The binder covers a largely helical surface of an HD-GYP domain-containing protein from an unclassified Streptomyces. Leucines and alanines form a greasy patch there, bordered by charged side chains, several of them arginines.

Target sequence: MSPVTELVAAMQLKDPYTRGHGDRVGQASALIGAELRLSGDLVAALRLAGTLHDIGKLGVPGALLRKPGPLTAAERRTVQRHPGHGYALVRDTGVPAVARVAVLHHHERLDGAGYPHGLAGRLIPWPARIVAVADALDAMTSTRSYRQARPVAAALAELRRCAGSQFDPCVVAALGRALSRHPWPPPVPQPAGAGAGSLARRPFG

The starting design is a 69-residue minibinder with two helices: MTREEIRKKYSKKFLKEIRKLLKEYREEGLDIDEFREKAFKAFMKFFGNIAYLLGEDIKEDEYEFYEKN

Co-folded model of the target and the binder:
């Protein structure tokens, strides 16, 4: 069994929300990559990037991941370490560079208000710009215990409103084109006891 | 030992611990809450001092994904 497969299995046990989330973010990232006409190897690496993007939550206390209500500033800083934690976990495992930079930067924002490095615009590695949009799509279109999933059209409208500030406009446009030809969420077998997603992950400041 | 050698050593030790915990959960009745706490403690033991700094140690094959403006 590969080291990556073992890490993914452990993260899915640690936070049950990630069971389907990583697979769907990987699928959305691959759809965006194909729409942008990236090579098959890059599209496969983007799928892996989406699967792995939250792996660093292995380094976040479980109580914080499951805490109801708002996080304190200190708690937010602790959760915001997961991109760096994830990078540390995958750095020496043979994971492609496309996926490694996405894991590290998938919470950067085009306006520079993101983390961990506050990169802005085109300073953000392009794989991270793709995974960020895919992650937000899944967060909005998944039902969680405290929120209902939003329709895909509403999720796309929100992504378009945030294009240029939070998200890369070209990536958002590519996602919209891809989803005009592909159903979302994708059809998958539902395992017994699978958790429902929510419209968004816990907000980060 | 260099920082790189330490990282590789601790990465291997962490993965070995995760493999052990997965086996205990799947085959030996380890409770899910115990699994979660032990996995977190293993992470802190091997990565807790350096993990958040590793963004400064990007690998050479990653440079092509960064642009300067």
């Amino acid at each position: 069994m590969s080291p990556v497969t073992e890490l993914v299995a452990a993260m899915q046990l640690k936070d049950p929300y990630t069971r389907g989330h990583g697979d769907r973010v990987g699928q959305a990232s691959a759809l965006i990559g194909a729409e942008l006409r990236l090579s098959g190897d890059l599209v496969a690496a983007l799928r892996l990037a989406g699967t792995l993007h939250d792996i660093g939550k292995l380094g976040v206390p479980g109580a914080l991941l499951r805490k109801p209500g708002p996080l304190t500033a200190a708690e937010r800083r602790t959760v915001q370490r997961h991109p760096g934690h994830g990078y540390a976990l995958v750095r020496d495992t043979g994971v492609p560079a496309v996926a490694r930079v996405a894991v590290l930067h998938h919470h950067e924002r085009l306006d520079g208000a993101g983390y961990p490095h506050g990169l802005a615009g085109r300073l953000i590695p392009w794989p991270a710009r793709i995974v960020a949009v895919a992650d937000a799509l899944d967060a909005m279109t998944s039902t969680r215990s405290y929120r209902q999933a939003r329709p895909v059209a509403a999720a796309l409208a929100e992504l378009r409103r945030c294009a240029g500030s939070q998200f890369d406009p070209c990536v958002v446009a590519a996602l919209g084109r891809a989803l005009s030809r592909h159903p979302w969420p994708p059809p998958v077998p539902q395992p017994a006891g699978a958790g429902a997603g929510s419209l968004a992950r816990r907000p980060f400041g | 030992m260099t920082r790189e050698e330490i990282r590789k050593k601790y990465s291997k030790k962490f993965l070995k611990e995760i493999r052990k915990l997965l086996k205990e959960y799947r085959e030996e009745g380890l409770d899910i809450d115990e699994f979660r706490e032990k996995a977190f403690k293993a992470f802190m033991k091997f990565f807790g001092n350096i993990a958040y700094l590793l963004g400064e140690d990007i690998k050479e094959d990653e440079y092509e994904f960064y642009e300067k403006n």

Nothing here has been made or tested, so all structures and binding effects are predictions. Each step changes the best design so far and is compared with it.

## Step 1: D61Y

What does D61Y do in the binder's second helix?

Result: It is predicted to impair binding, and is dropped. Asp61 forms a salt bridge with target Arg100, whereas the uncharged tyrosine finds no lasting partner. Two binder links to target Arg91 also disappear. Losing the charge pair probably contributes to the decline.

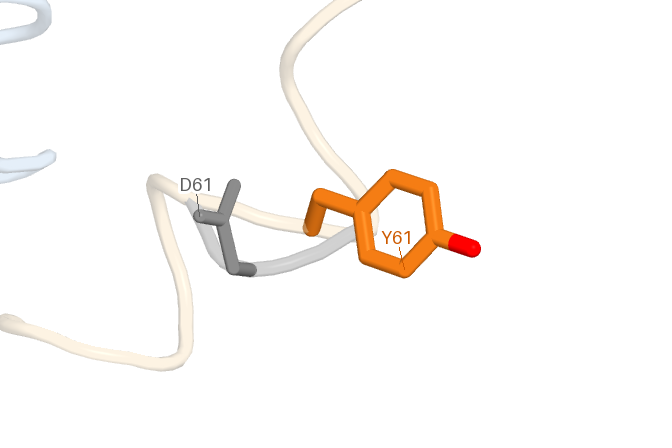
D61Y, with the old binder overlaid on the new pose, the old side chain gray and the new one orange; target residues, blue in these close-ups, are too distant to appear. In every panel, a dashed line is a polar contact in that particular model; the text follows the consensus of the predictions, so the two can differ.

## Step 2: A39Q

How does the longer, polar side chain of A39Q fare in the second helix?

Result: The model finds binding more likely, and A39Q is kept. Ala39 makes no steady contact. Glutamine reaches target Leu58, rests against it, and hydrogen-bonds to its backbone and to target Lys14. Its amide can both donate and accept hydrogen bonds, which seems to suit this spot.

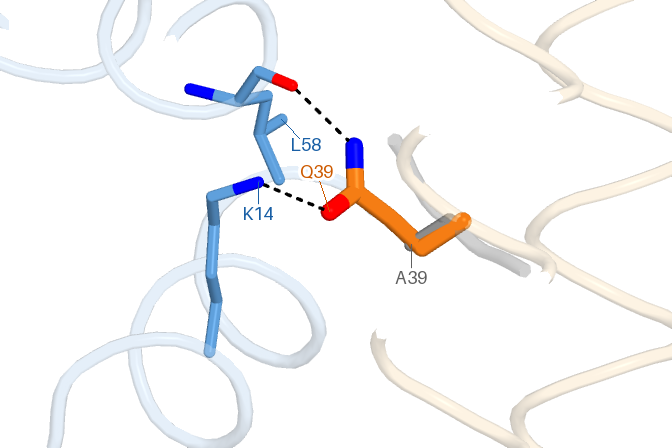
A39Q with target Lys14 and Leu58.

## Step 3: N69D

Does N69D, at the binder's last residue, make a difference?

Result: Predicted binding is about the same, so Asn69 stays. The asparagine grazes target Leu123, while aspartate forms a salt bridge with target Arg122. A charge pair at a chain end may be too exposed to add much.

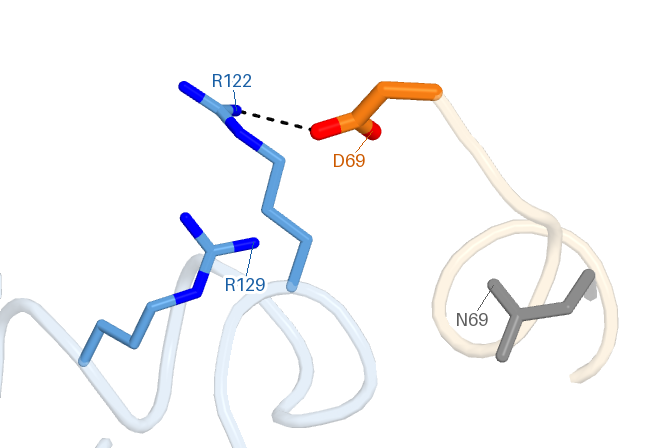
N69D with target Arg122 and Arg129, the old binder overlaid on the new pose.

## Step 4: F35Y, R36Q and K59I

What happens when F35Y, R36Q and K59I enter the second helix together?

Result: The trio is predicted to impair binding and is discarded. Tyr35 keeps the phenylalanine's contact with target Leu13 but loses Ala10. Gln36 replaces a likely repulsion from target Arg66 with a hydrogen bond. Ile59 gives up the lysine's salt bridge to target Asp92 and its hydrogen bond to the Arg91 backbone. The binder also shifts, and no single change can be blamed.

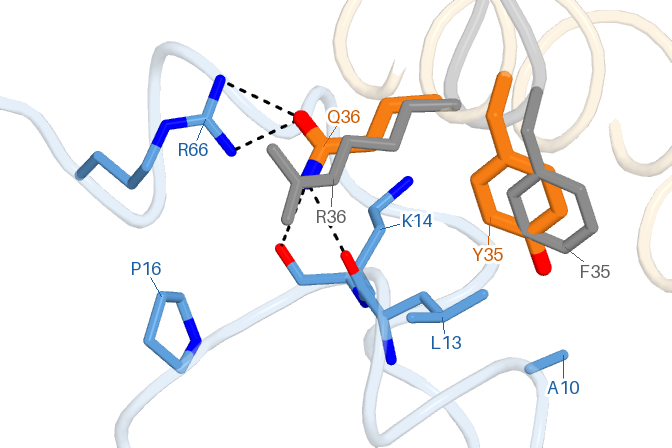
R36Q and F35Y with target Ala10, Leu13, Lys14, Pro16 and Arg66.

## Step 5: E67G

What if E67G removes a side chain from the binder's tail?

Result: The prediction hardly moves, and Glu67 remains. Glycine loses the glutamate's salt bridge with target Arg122. As in step 3, pairing with this arginine appears to count for little.

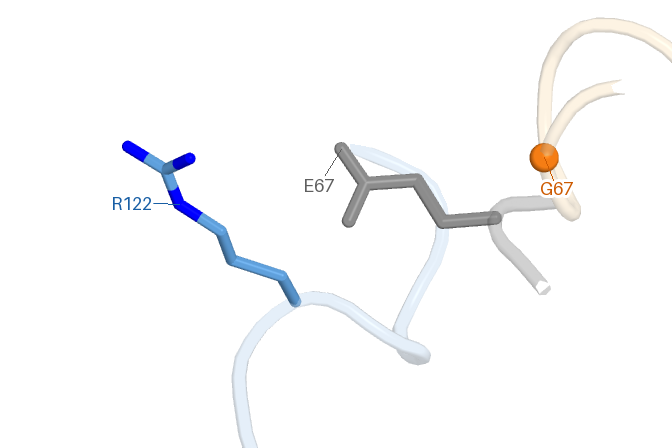
E67G with target Arg122.

## Step 6: F14V

How does the first helix respond to F14V?

Result: By the model, this variant is far less likely to bind, and it is rejected. Phe14 lies against target Leu7 and Leu89. With valine, the binder cannot be placed reliably, so its new contacts are unknown. The shorter side chain plausibly leaves a gap in the hydrophobic interface.

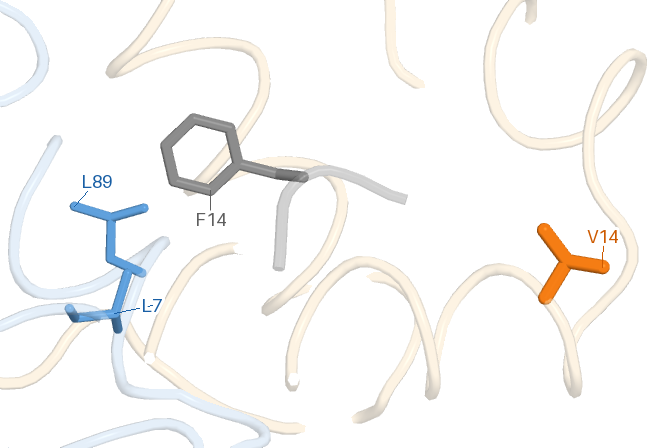
F14V with target Leu7 and Leu89, the variant overlaid on the earlier design's pose.

## Step 7: I58Y

What comes of I58Y, which adds a ring to the second helix?

Result: Binding is predicted to stay much the same, and the change is set aside. Ile58 only brushes target Tyr87. Tyrosine lies against target Tyr87, Leu104 and His117, hydrogen-bonding to the histidine. Links to target Arg91 and Asp92 rearrange too, possibly offsetting any gain.

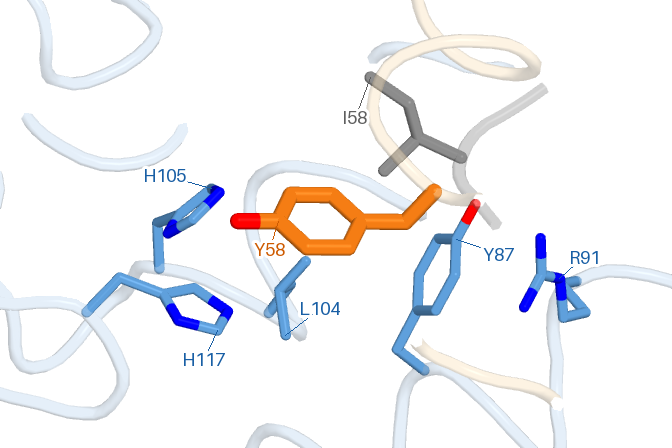
I58Y with target Tyr87, Arg91, Leu104, His105 and His117.

## Step 8: L15F

And a ring in the first helix, with L15F?

Result: L15F is predicted to improve binding and is carried forward. Phenylalanine keeps the leucine's contacts with target Pro3 and Leu7 and adds Thr93. Binder Phe46 settles against target Ala88 and Leu89, while binder Phe14 loses touch with Leu7. The benefit may come from this wider repacking as much as from the ring itself.

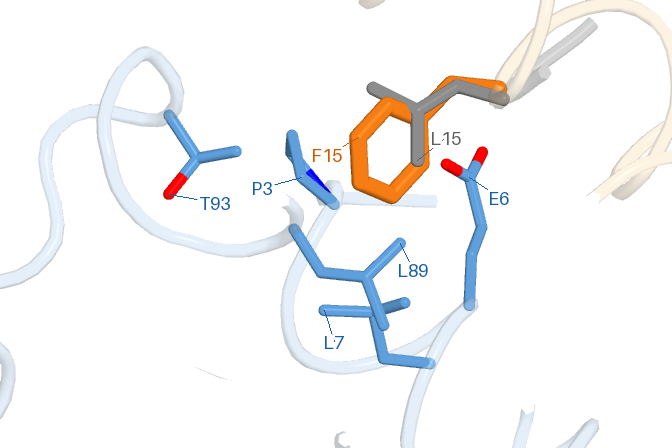
L15F with target Pro3, Glu6, Leu7, Leu89 and Thr93.

## Step 9: I50V

Does trimming one carbon from the second helix with I50V matter?

Result: The model sees little difference, so Ile50 stays. Isoleucine only skims target Ala88, and valine makes no regular contact. There was apparently little to lose.

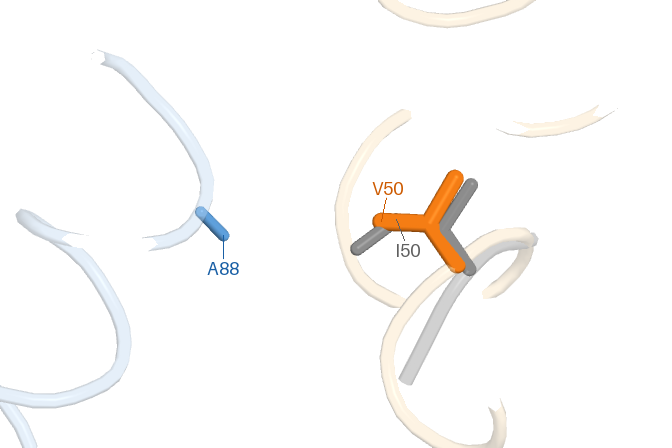
I50V with target Ala88.

## Step 10: I58V

What about the same trim farther along, I58V?

Result: Predicted binding holds level, and the change is not kept. Valine loses the isoleucine's faint contact with target Tyr87. With tyrosine also neutral, this position seems tolerant of size.

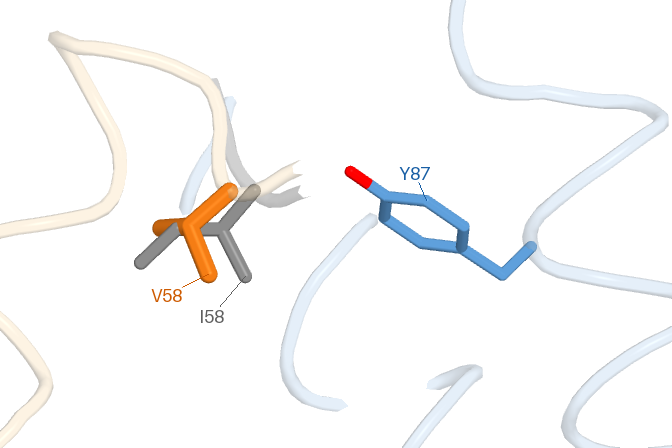
I58V with target Tyr87.

## Step 11: L54M

How does a flexible methionine fare in the second helix, as L54M?

Result: The design is about as likely to bind, by the model, and Leu54 remains. Methionine turns a glancing touch on target Ala88 into packing against Ala88 and Tyr87. The contacts do not explain why this brings no gain.

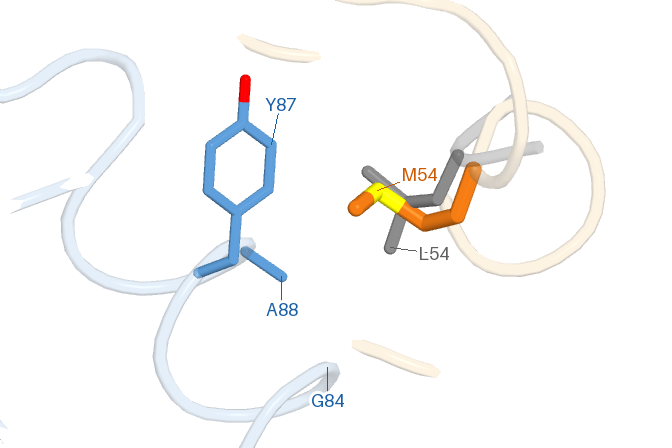
L54M with target Gly84, Tyr87 and Ala88.

## Step 12: Y10H, R26Q and Y66D

What follows from Y10H and R26Q in the first helix, plus Y66D in the tail?

Result: Together they are predicted to improve binding, and all three are kept. Neither residue at position 10 holds onto the target. Asp66 gives up the tyrosine's contacts with target Val101, His105 and Pro125.

Arg26 only grazes target Met1, but Gln26 engages the target's C-terminal tail. It hydrogen-bonds to Arg201, lies against Phe204 and pairs backbone to backbone with Arg202. Removing a positive charge may let this arginine-rich segment approach, though the step does not isolate R26Q.

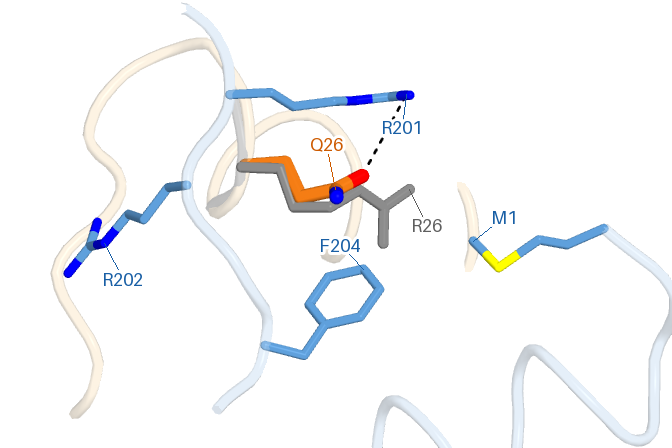
R26Q with target Met1, Arg201, Arg202 and Phe204.

## Step 13: F15L

What does F15L, restoring the original leucine, do now?

Result: It has little predicted effect, and Phe15 stays. Leucine retains target Pro3 and Leu7 but loses Thr93. The ring's advantage in step 8 thus seems to depend on the rest of the binder.

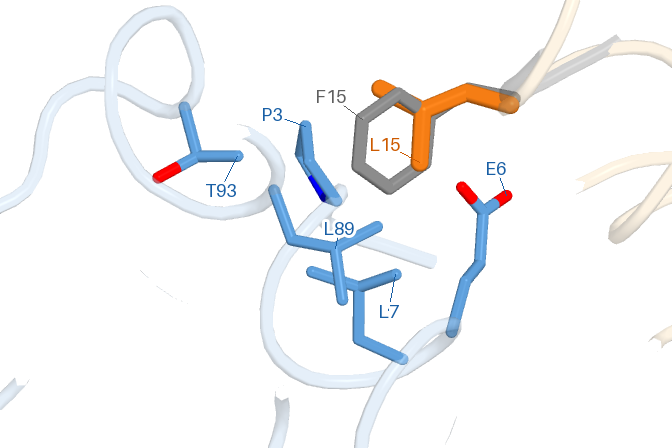
F15L with target Pro3, Glu6, Leu7, Leu89 and Thr93.

## Step 14: F35I, F47Q and E60Q

How does the second helix take F35I, F47Q and E60Q?

Result: Binding is predicted to be greatly impaired, and the set is dropped. Ile35 loses the ring's contacts with target Ala10 and Leu13. Phe47 rests on target His85 and Ala88, whereas Gln47 just grazes His85. Gln60 loses a marginal contact with target Arg91, and the binder moves on the surface. The missing rings are the likeliest cause, but their shares cannot be separated.

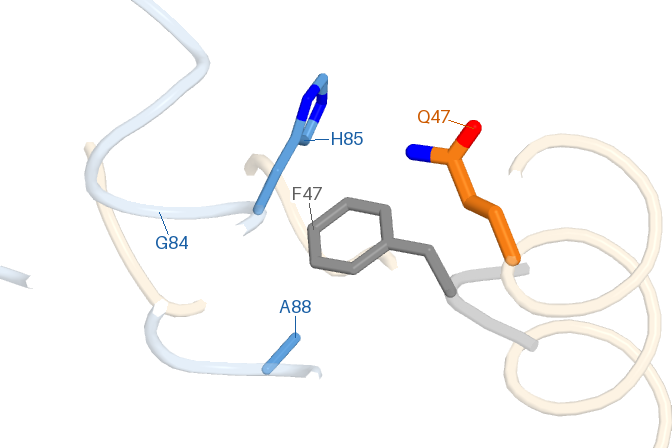
F47Q with target Gly84, His85 and Ala88.

## Step 15: I18Q, Y25Q and F47L

What about I18Q and Y25Q in the first helix, with F47L in the second?

Result: The model makes binding far less likely, so none is adopted. Position 18 touches the target only lightly with either residue. Tyr25 lies against target Leu13, Arg202 and Phe204 and hydrogen-bonds to Arg202, while Gln25 keeps just a trace of the Leu13 contact. Leu47 holds target His85 but loses Ala88. Binder Leu22 loses its packing too, suggesting a broadly loosened interface with no one change proven responsible.

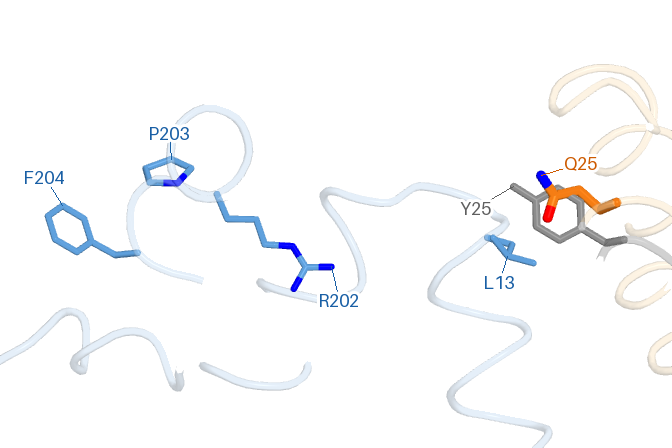
Y25Q with target Leu13, Arg202, Pro203 and Phe204.

## Step 16: E27Q

Does neutralizing a first-helix charge with E27Q matter?

Result: Predicted binding is essentially unchanged, and Glu27 stays. Its salt bridge with target Arg201 gives way to faint contacts with Ala200 and Arg201, so the pair looks dispensable.

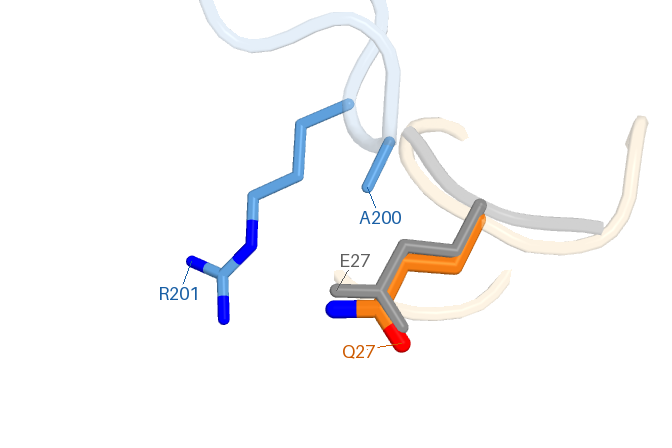
E27Q with target Ala200 and Arg201.

## Step 17: L30D

What does L30D do in the loop between the helices?

Result: The model rates binding about equal, and Leu30 is retained. Both residues hydrogen-bond to target Arg202 through their backbone, which may be why the side chain matters little. Binder Tyr25 and Gln26 each lose a hydrogen bond to Arg202 without evident cost.

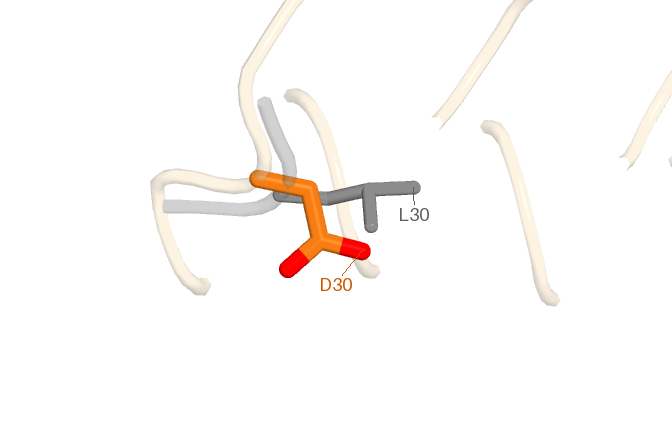
L30D, with no target residue near enough to be drawn.

## What this target wants

The best design overall comes from step 12 and carries Y10H, L15F, R26Q, A39Q and Y66D. It is predicted to be far more likely to bind than the start, with a confidently modelled interface.

Final sequence: MTREEIRKKHSKKFFKEIRKLLKEYQEEGLDIDEFREKQFKAFMKFFGNIAYLLGEDIKEDEYEFDEKN

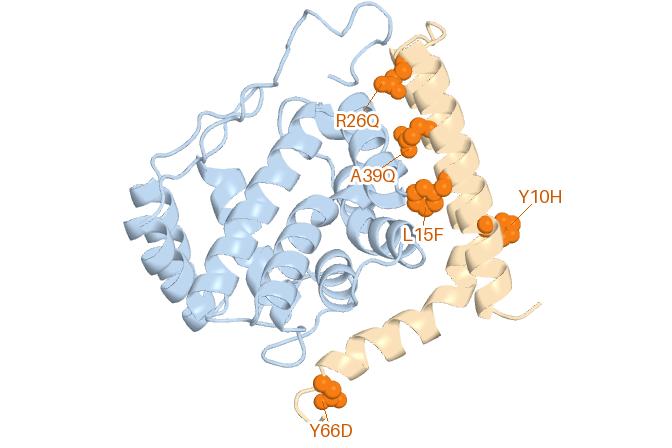
The final complex, with the target pale blue, the binder pale orange and side chains that differ from the start as orange spheres.

The predictions favor large hydrophobic side chains over the target's Leu7, Ala10, Leu13, Ala88 and Leu89. Binder Phe14 has the clearest support, and position 15 takes phenylalanine or, in the final design, leucine. Tyr25, Phe35 and Phe47 look worth keeping, though they were only changed in groups. Binder Phe40, Phe43, Phe46 and Phe65 also sit in the modelled interface but were never varied.

Among polar residues, the predictions favor Gln39 reaching target Lys14 and the Leu58 backbone, Asp61 facing target Arg100, and, more tentatively, Gln26 beside the target's tail. Salt bridges to target Arg122 and Arg201 make little predicted difference, as do the swaps tried at binder positions 50, 54 and 58. The changes to avoid, by the model, are shrinking Phe14, replacing Asp61 with tyrosine, and stripping several aromatic contacts at once.